# Designing a minibinder for a fungal ribonuclease H

This site on ribonuclease H from Hypoxylaceae asks a binder to meet several kinds of chemistry at once. Hydrophobic side chains lie among charged ones on its helices, while a nearby strand offers backbone groups for hydrogen bonding. The starting design, a 64-residue minibinder, sets a helix and several strands against this mixed surface. All structures and outcomes here come from computation, and none has been checked by experiment.

Target sequence: MLPVWGNSHGSAYDEYGEEIIRRFDPLCSTSHGRVPEGELVVYNPLKKISQLKLKNPRTGEIELDKLTVVVSIDGACRGNGTPSAHAAWGVYFGQQSPYNASGVLESTLPQTSTRAEIEALSQALHIIRRDLAEDLTMQQFRIRTDSDFLVKAMSKWIEG

Starting binder sequence: MKKRNIGGYLVYVRYNKEEGKYELNRDNEDELSVFPFDPEDEAEKLFDLVEMVYESDYSIKFYK

Here is the predicted structure of the unmutated complex.
Amino acid sequence: MLPVWGNSHGSAYDEYGEEIIRRFDPLCSTSHGRVPEGELVVYNPLKKISQLKLKNPRTGEIELDKLTVVVSIDGACRGNGTPSAHAAWGVYFGQQSPYNASGVLESTLPQTSTRAEIEALSQALHIIRRDLAEDLTMQQFRIRTDSDFLVKAMSKWIEG
Amino acid sequence: MKKRNIGGYLVYVRYNKEEGKYELNRDNEDELSVFPFDPEDEAEKLFDLVEMVYESDYSIKFYK
Repeated sequence: MLPVWGNSHGSAYDEYGEEIIRRFDPLCSTSHGRVPEGELVVYNPLKKISQLKLKNPRTGEIELDKLTVVVSIDGACRGNGTPSAHAAWGVYFGQQSPYNASGVLESTLPQTSTRAEIEALSQALHIIRRDLAEDLTMQQFRIRTDSDFLVKAMSKWIEG
Repeated sequence: MKKRNIGGYLVYVRYNKEEGKYELNRDNEDELSVFPFDPEDEAEKLFDLVEMVYESDYSIKFYK
């Protein structure tokens, strides 16, 4: 069953209705969730990163959410579970972004997609801190990953 | 057992004998995630990333 807007059962809330602090659910947002899914993420050629769109609650117009940066991370392993397994990682800020990065998992590590996903996150966080966080207008980073492990491990931490 | 204090919480890895899997937990109250591999060598990397996110002055959130 696909949720619709106004639903309190989004993935950003636990079974008691409490917000999971570091979890983002665009479908449950009253502004992002009103943008068709295929149009939600757009590349900003001036800032050279991907951003979310939102529906402006005042005007009703679809526009850029200028505060956001969308980062997709991925880890993959060719030949997973075999002696010849090779894992690689990728960080994607947009098709033409100079911040895109990729690499191979160090050969001394066990070659698995999950370890490559951890490395991709590490690379993404370092790029954000080093190259992007200085721009005070881009302060909301939304990291997309296919890894259930990473989403769960990273999103339930307590704010100090 | 690998462990670290992050944000006032004790975060640790334990083996769940009933499920035959390793768990990432905080304090004794919550399971955060279940590792798909033996995490002994990788737990410190994950703790570093959690701390980095916790210490940042900007908003970082995760989704699928």

Each variant carries one binder mutation and is compared with the parent, the best design up to that point.

## 1. Aspartate in place of Ser59

This variant ranks worse than the parent, so serine stays. In the binder's last strand, Ser59 pairs its backbone with target Gln139 and Phe141 and hydrogen-bonds to target Arg142. Aspartate keeps the pairing and forms a salt bridge with Arg142, but the binder shifts and loses contacts with target Trp157, Arg115 and Arg129. The local gain apparently does not cover those losses.

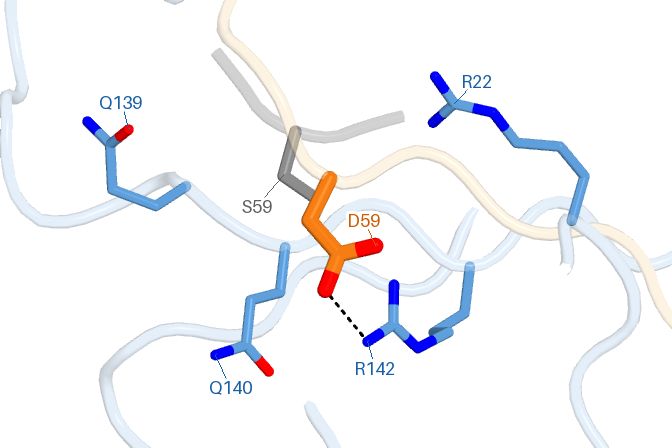
Aspartate in place of binder Ser59 near target Gln139, Gln140 and Arg142, with the old side chain gray, the new one orange and target residues blue. Each close-up shows one of several predicted models, with close polar atoms joined by dashes; the text follows the consensus of the predictions, so the two can differ.

## 2. Asparagine in place of Leu49

The mutation is predicted to be severely damaging and is dropped. From the binder's helix, Leu49 rests against target Leu121, Ser122 and Leu125. With asparagine, no reliable bound arrangement emerges. The two side chains are similar in size, so the likely problem is a polar amide on a largely hydrophobic surface.

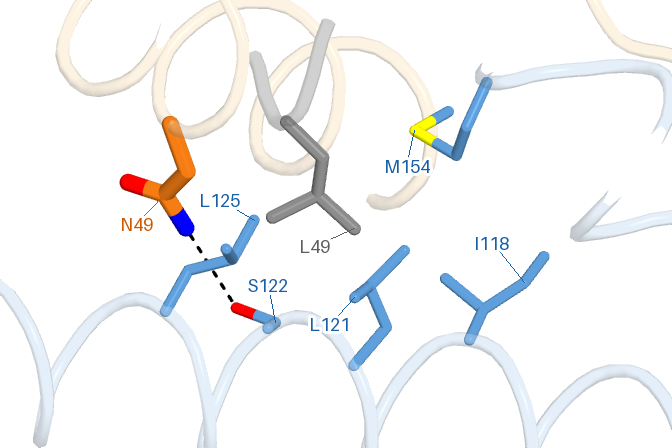
Asparagine in place of binder Leu49, with target Leu121, Ser122, Leu125 and Met154.

## 3. Glutamate in place of Leu24

Predicted binding is weaker, and leucine is retained. Leu24, in the binder's third strand, touches the small methyl side chain of target Ala153. Glutamate exchanges this for a salt bridge with target Lys152, while the binder moves and its Ser33 also leaves Ala153. Nonpolar contact seems to be worth more here than the ion pair.

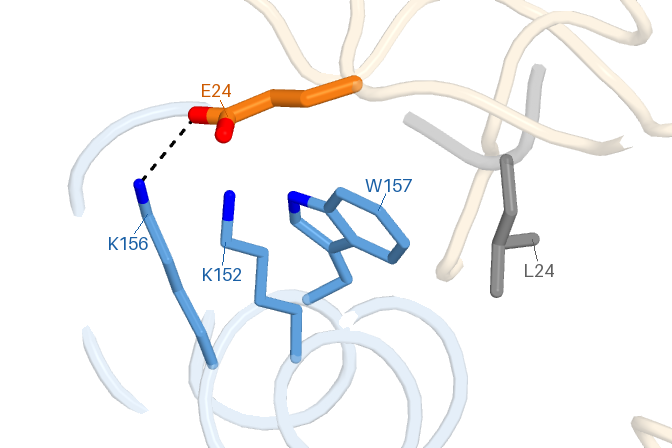
Glutamate in place of binder Leu24, with target Lys152, Lys156 and Trp157 and the old binder overlaid on the new pose.

## 4. Lysine in place of Leu24

The modelled interaction gets weaker, leaving the parent unchanged. Lysine gives up the contact with target Ala153 and finds no lasting partner. The binder repositions, reaching target Pro3 and Trp5 but losing its Phe37 contact with target Thr114. Since both charges do worse, losing leucine's hydrophobic side chain is the simplest explanation.

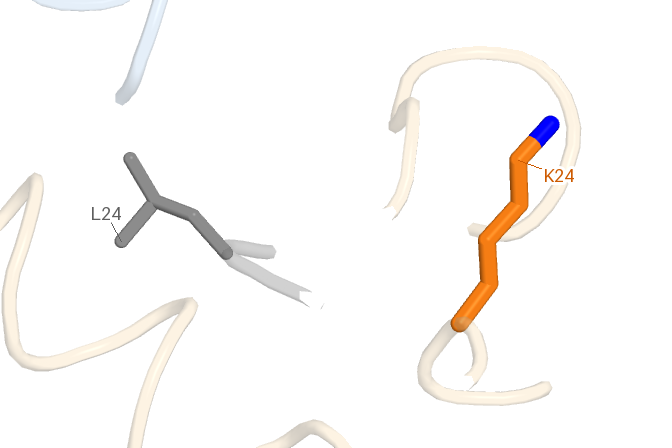
Lysine in place of binder Leu24, with the old binder overlaid on the new pose and no target residue near enough to draw.

## 5. Valine in place of Leu32

This substitution is predicted to be tolerated, with no clear gain, and is not adopted. Leu32, in the binder's fourth strand, lies against target Lys156 and Trp157, whereas the shorter valine makes no persistent target contact. Other contacts come and go, including a new hydrogen bond from binder Lys45 to target Ser122. Leucine's contribution appears small or replaceable.

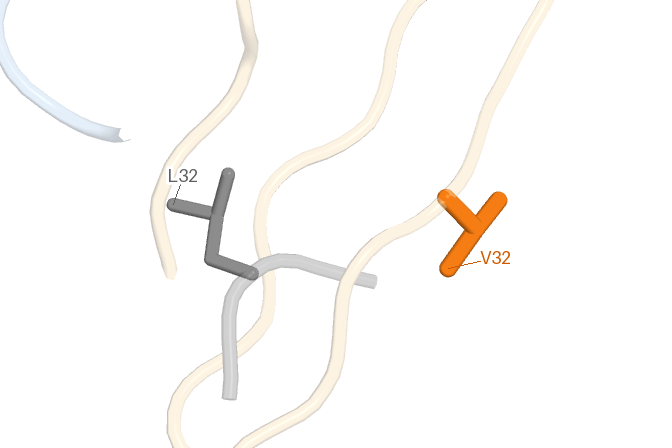
Valine in place of binder Leu32, with the old binder overlaid on the new pose and no target residue within drawing range.

## 6. Aspartate in place of Phe62

The variant ranks far worse and is discarded. Phe62, in the binder's last strand, sets its ring among target Leu121, Ile143 and Met154 and makes backbone hydrogen bonds with target Arg22 and Phe24. The aspartate variant cannot be placed on the target with confidence. Stripping water from a carboxylate to put it among nonpolar side chains is probably too costly.

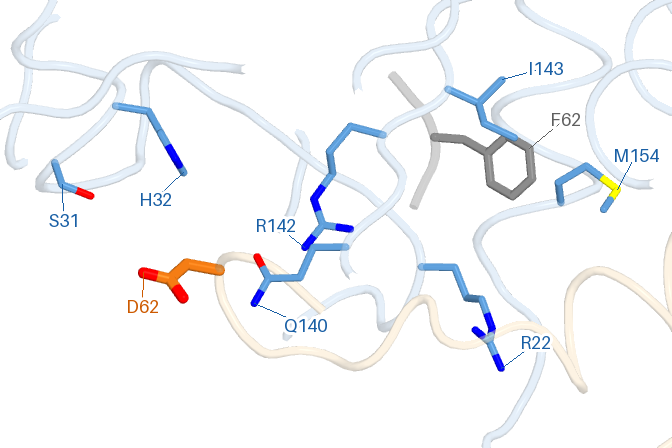
Aspartate in place of binder Phe62, overlaid on the earlier pose, with target Arg22, Ile143 and Met154.

## 7. Isoleucine in place of Arg26

Predicted binding is much stronger, and this variant becomes the parent. Arg26, in the binder's third strand, only grazes target Lys156, Trp157 and Ile158. Isoleucine settles against Trp157, and binder Phe35 gains contact with target Lys152 and Ala153, although a few contacts elsewhere lapse. A branched hydrocarbon suits both a strand and a neighbouring indole ring, and removing a positive charge near Lys156 may also help.

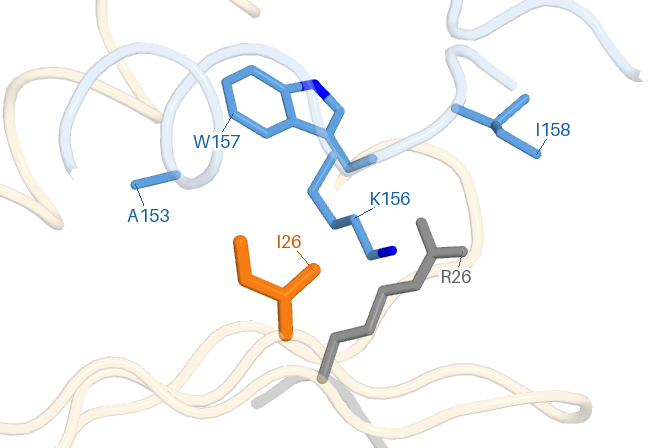
Isoleucine in place of binder Arg26, with target Ala153, Lys156, Trp157 and Ile158.

## 8. Threonine in place of Val50

The change is predicted to destabilize the complex greatly, so the parent keeps valine. Val50, on the binder's helix, touches target Met154 and Trp157, but threonine retains only Trp157. The side chains have nearly the same shape, which suggests that the cost comes from putting a hydroxyl where a methyl met a hydrophobic surface.

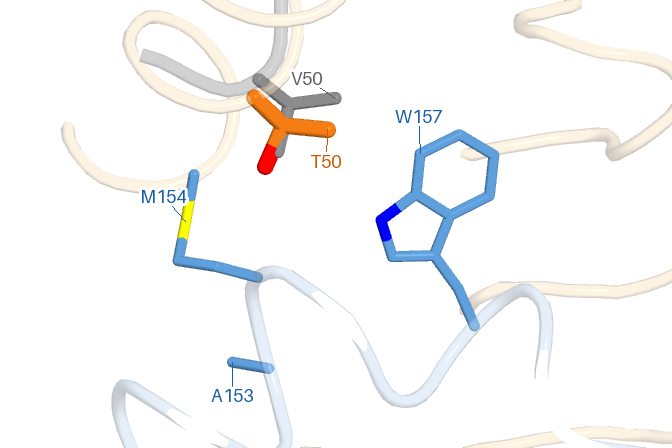
Threonine in place of binder Val50, with target Ala153, Met154 and Trp157.

## 9. Glutamate in place of Asp41

This variant ranks far below the parent and is set aside. In the current parent, Asp41 on the binder's helix forms a salt bridge with target Arg115. Glutamate has the same charge but hardly reaches that residue. Its extra methylene may misplace the carboxylate, though this alone does not clearly explain so large a drop.

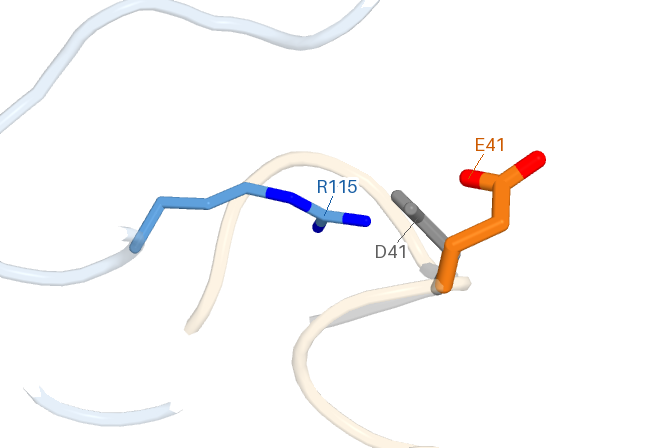
Glutamate in place of binder Asp41, with target Arg115.

## 10. Aspartate in place of Tyr54

The modelled interaction gets much weaker, and tyrosine remains. Tyr54, on the binder's helix, only brushes target Arg22, while aspartate makes a salt bridge with it. However, binder Phe35 leaves target Lys152 and Ala153 for Trp157, and binder Val53 loses target Met154. The ring may support the surrounding packing in a way that a small charged group cannot.

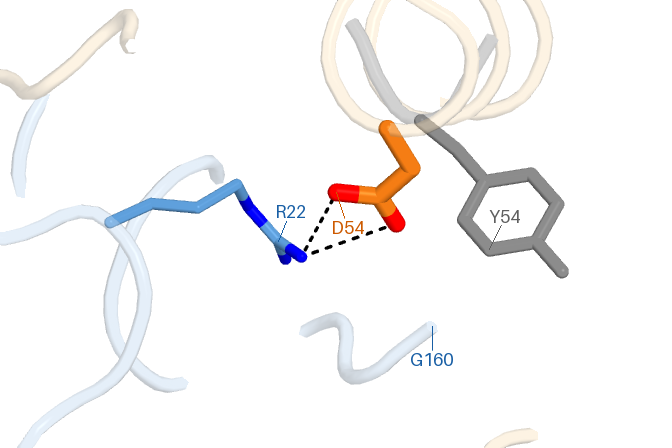
Aspartate in place of binder Tyr54, with target Arg22 and Gly160.

## 11. Alanine in place of Tyr58

Predicted binding is essentially unchanged, and the parent stands. From a binder loop, Tyr58 reaches target Ile128, Ala133, Gln139 and Phe141. Alanine keeps Gln139 and Phe141, and neighbouring binder Ser59 gains a backbone hydrogen bond to target Arg142. Despite its broad reach, the ring seems dispensable.

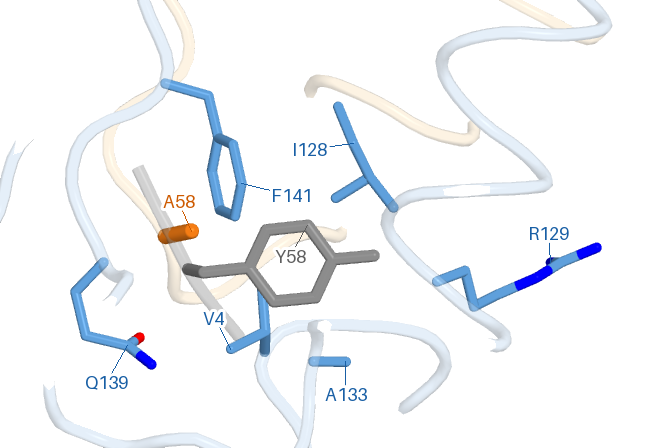
Alanine in place of binder Tyr58, with target Ile128, Ala133, Gln139 and Phe141.

## 12. Tryptophan in place of Ile26

The variant ranks worse, so isoleucine is carried on. Tryptophan hydrogen-bonds to the backbone of target Ala153 and leans on target Lys156, but it loses isoleucine's contact with target Trp157. New contacts from binder Tyr9 and Leu46 do not make up the difference. Isoleucine outranks both arginine and tryptophan, plausibly because it fits directly against Trp157.

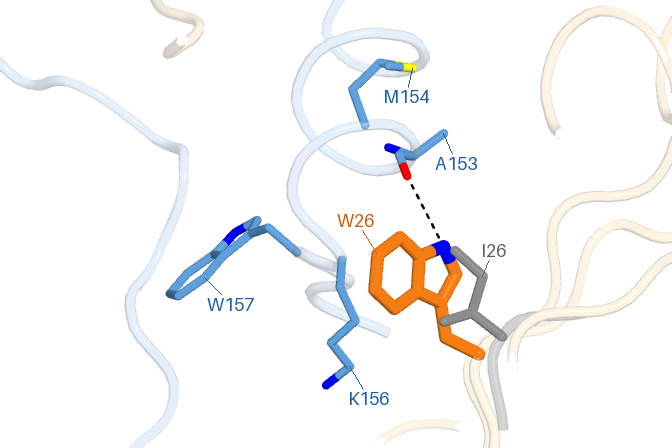
Tryptophan in place of binder Ile26, with target Ala153, Met154, Lys156 and Trp157.

## 13. Valine in place of Phe62

This mutation is predicted to be advantageous and joins Ile26 in the new parent. Valine keeps target Met154 and gains Val151, giving up the contacts with target Leu121 and Ile143 and the backbone bonds to target Arg22 and Phe24. Binder Ile26 now also reaches target Ala153 and Lys156. Together with the aspartate result, this suggests that the position needs a hydrophobic group, and that a compact one lets the binder sit better.

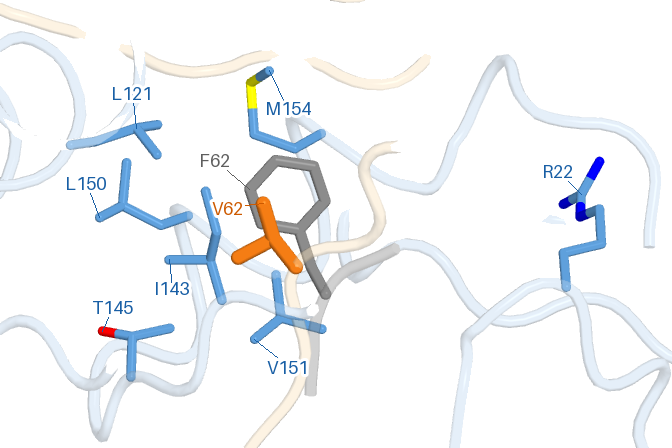
Valine in place of binder Phe62, with target Leu121, Ile143, Val151 and Met154.

## 14. Valine in place of Glu42

Predicted binding is weaker, and glutamate is kept. Glu42, on the binder's helix, both lies along target Arg115 and forms a salt bridge with it. Valine preserves only the nonpolar contact, and the salt bridge between binder Lys45 and target Glu119 also disappears. This end of the helix appears to rely on complementary charges.

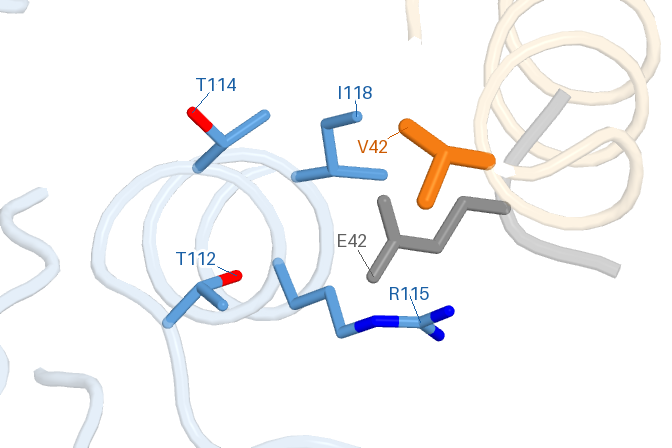
Valine in place of binder Glu42, with target Thr114, Arg115 and Ile118.

## 15. Tyrosine in place of Glu42

The substitution is predicted to be highly damaging and goes no further. Tyrosine spreads over target Leu109, Arg115 and Ile118 but cannot supply the salt bridge. Both neutral replacements rank worse, pointing to a need for the negative charge. The contacts do not show why tyrosine costs more, though its bulk may contribute.

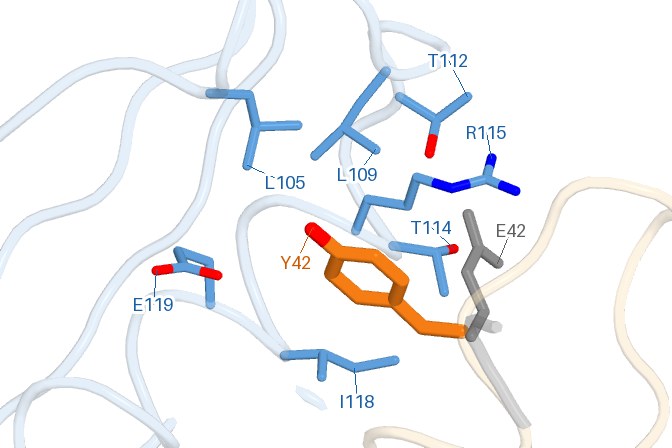
Tyrosine in place of binder Glu42, with target Leu109, Arg115, Ile118 and Glu119.

## 16. Glutamate in place of Phe35

The complex is predicted to be strongly destabilized, so phenylalanine stays. Phe35, in the binder's fourth strand, covers target Lys152 and Ala153. Glutamate might be expected to pair with that lysine, yet it holds no target contact. The binder shifts, and its Tyr9 loses target Lys156 and Trp157. The ring probably helps seat the sheet against this target helix.

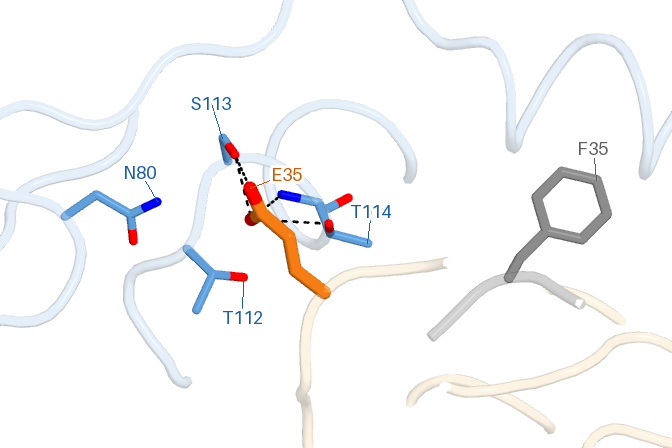
Glutamate in place of binder Phe35, with target Thr112, Ser113 and Thr114 and the old binder overlaid on the new pose.

## 17. Tyrosine in place of Ile6

This variant ranks far worse and is not retained. At this position in the binder's first strand, both side chains touch target Trp157. With tyrosine, however, binder Ile26 loses target Lys156, binder Glu31 loses its salt bridge with target Arg22, and binder Phe37 loses target Thr114. The larger ring may disturb the sheet's fit, though the local contact gives no explanation.

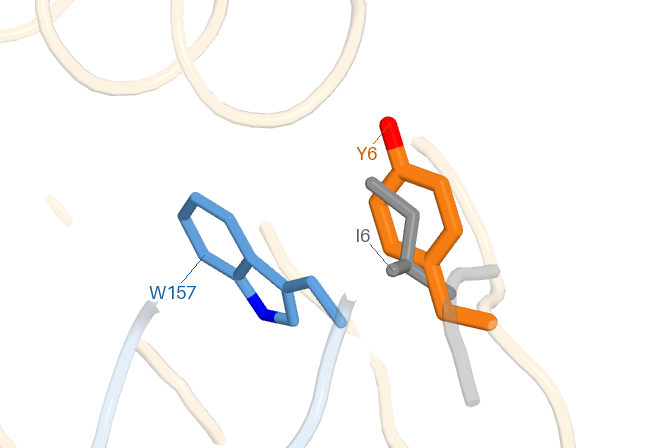
Tyrosine in place of binder Ile6, with target Trp157 and the old binder overlaid on the new pose.

## 18. Leucine in place of Tyr58

The variant ranks about level with the parent, which keeps tyrosine. Leucine holds on to target Ala133, Gln139 and Phe141 and gives up only Ile128. As with alanine, the result suggests that this loop position needs neither an aromatic ring nor contact with Ile128.

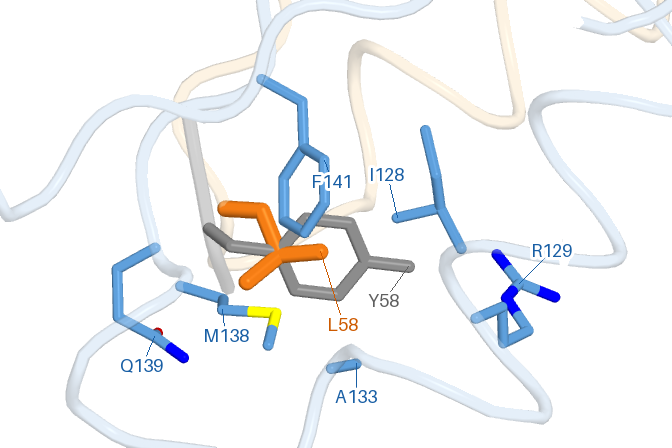
Leucine in place of binder Tyr58, with target Ile128, Ala133, Gln139 and Phe141.

## 19. Threonine in place of Glu31

The modelled interaction gets weaker, and the mutation is left out. Glu31, in the binder's fourth strand, forms salt bridges with target Arg22 and Lys156. Threonine offers only a hydrogen bond to Lys156. It probably lacks both the reach and the charge to link these basic side chains.

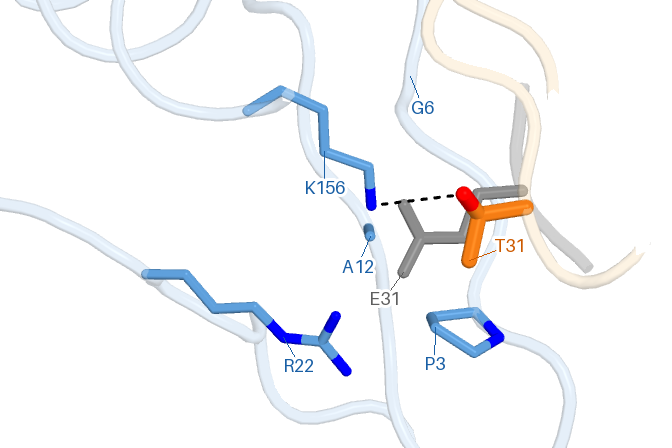
Threonine in place of binder Glu31, with target Arg22 and Lys156.

## The resulting design

The best design carries isoleucine in place of Arg26 and valine in place of Phe62. It ranks far better than the start, and its interface is predicted with confidence.

Final binder sequence: MKKRNIGGYLVYVRYNKEEGKYELNIDNEDELSVFPFDPEDEAEKLFDLVEMVYESDYSIKVYK

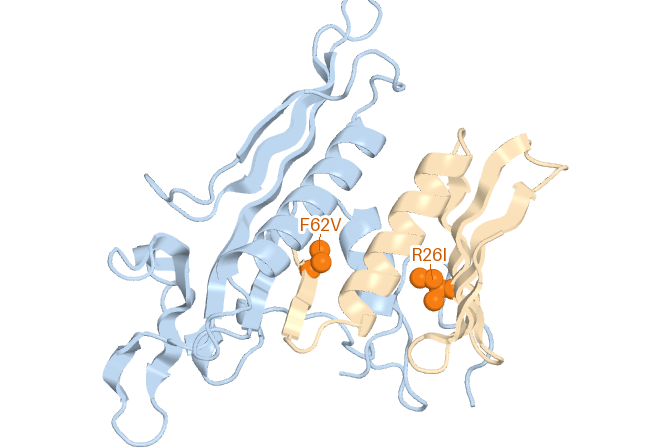
The whole final complex, with the target pale blue, the binder pale orange and the side chains that differ from the start as orange spheres.

## What this target wants

The predictions favor well-fitted hydrophobic side chains over the target surface formed by Leu121, Leu125, Val151, Ala153, Met154 and Trp157. On the binder, these are Ile6, Ile26, Phe35, Leu49, Val50 and Val62. Larger rings rank worse at binder positions 6, 26 and 62, while polar or charged groups are heavily penalized at 35, 49, 50 and 62. Binder Leu24 and Tyr54 are also best kept, since even replacements that gain a salt bridge rank worse.

Around this patch, the models favor acidic binder residues: Asp41 and Glu42 for target Arg115, and Glu31 for target Arg22 and Lys156. Avoid neutralizing positions 31 and 42 or lengthening Asp41. The binder's last strand pairs with the target backbone from Gln139 to Thr145, with serine preferred to aspartate at binder position 59. Binder positions 32 and 58 accept the smaller nonpolar residues tried. Throughout, a new contact is no guarantee of stronger predicted binding, especially when the established packing is disturbed.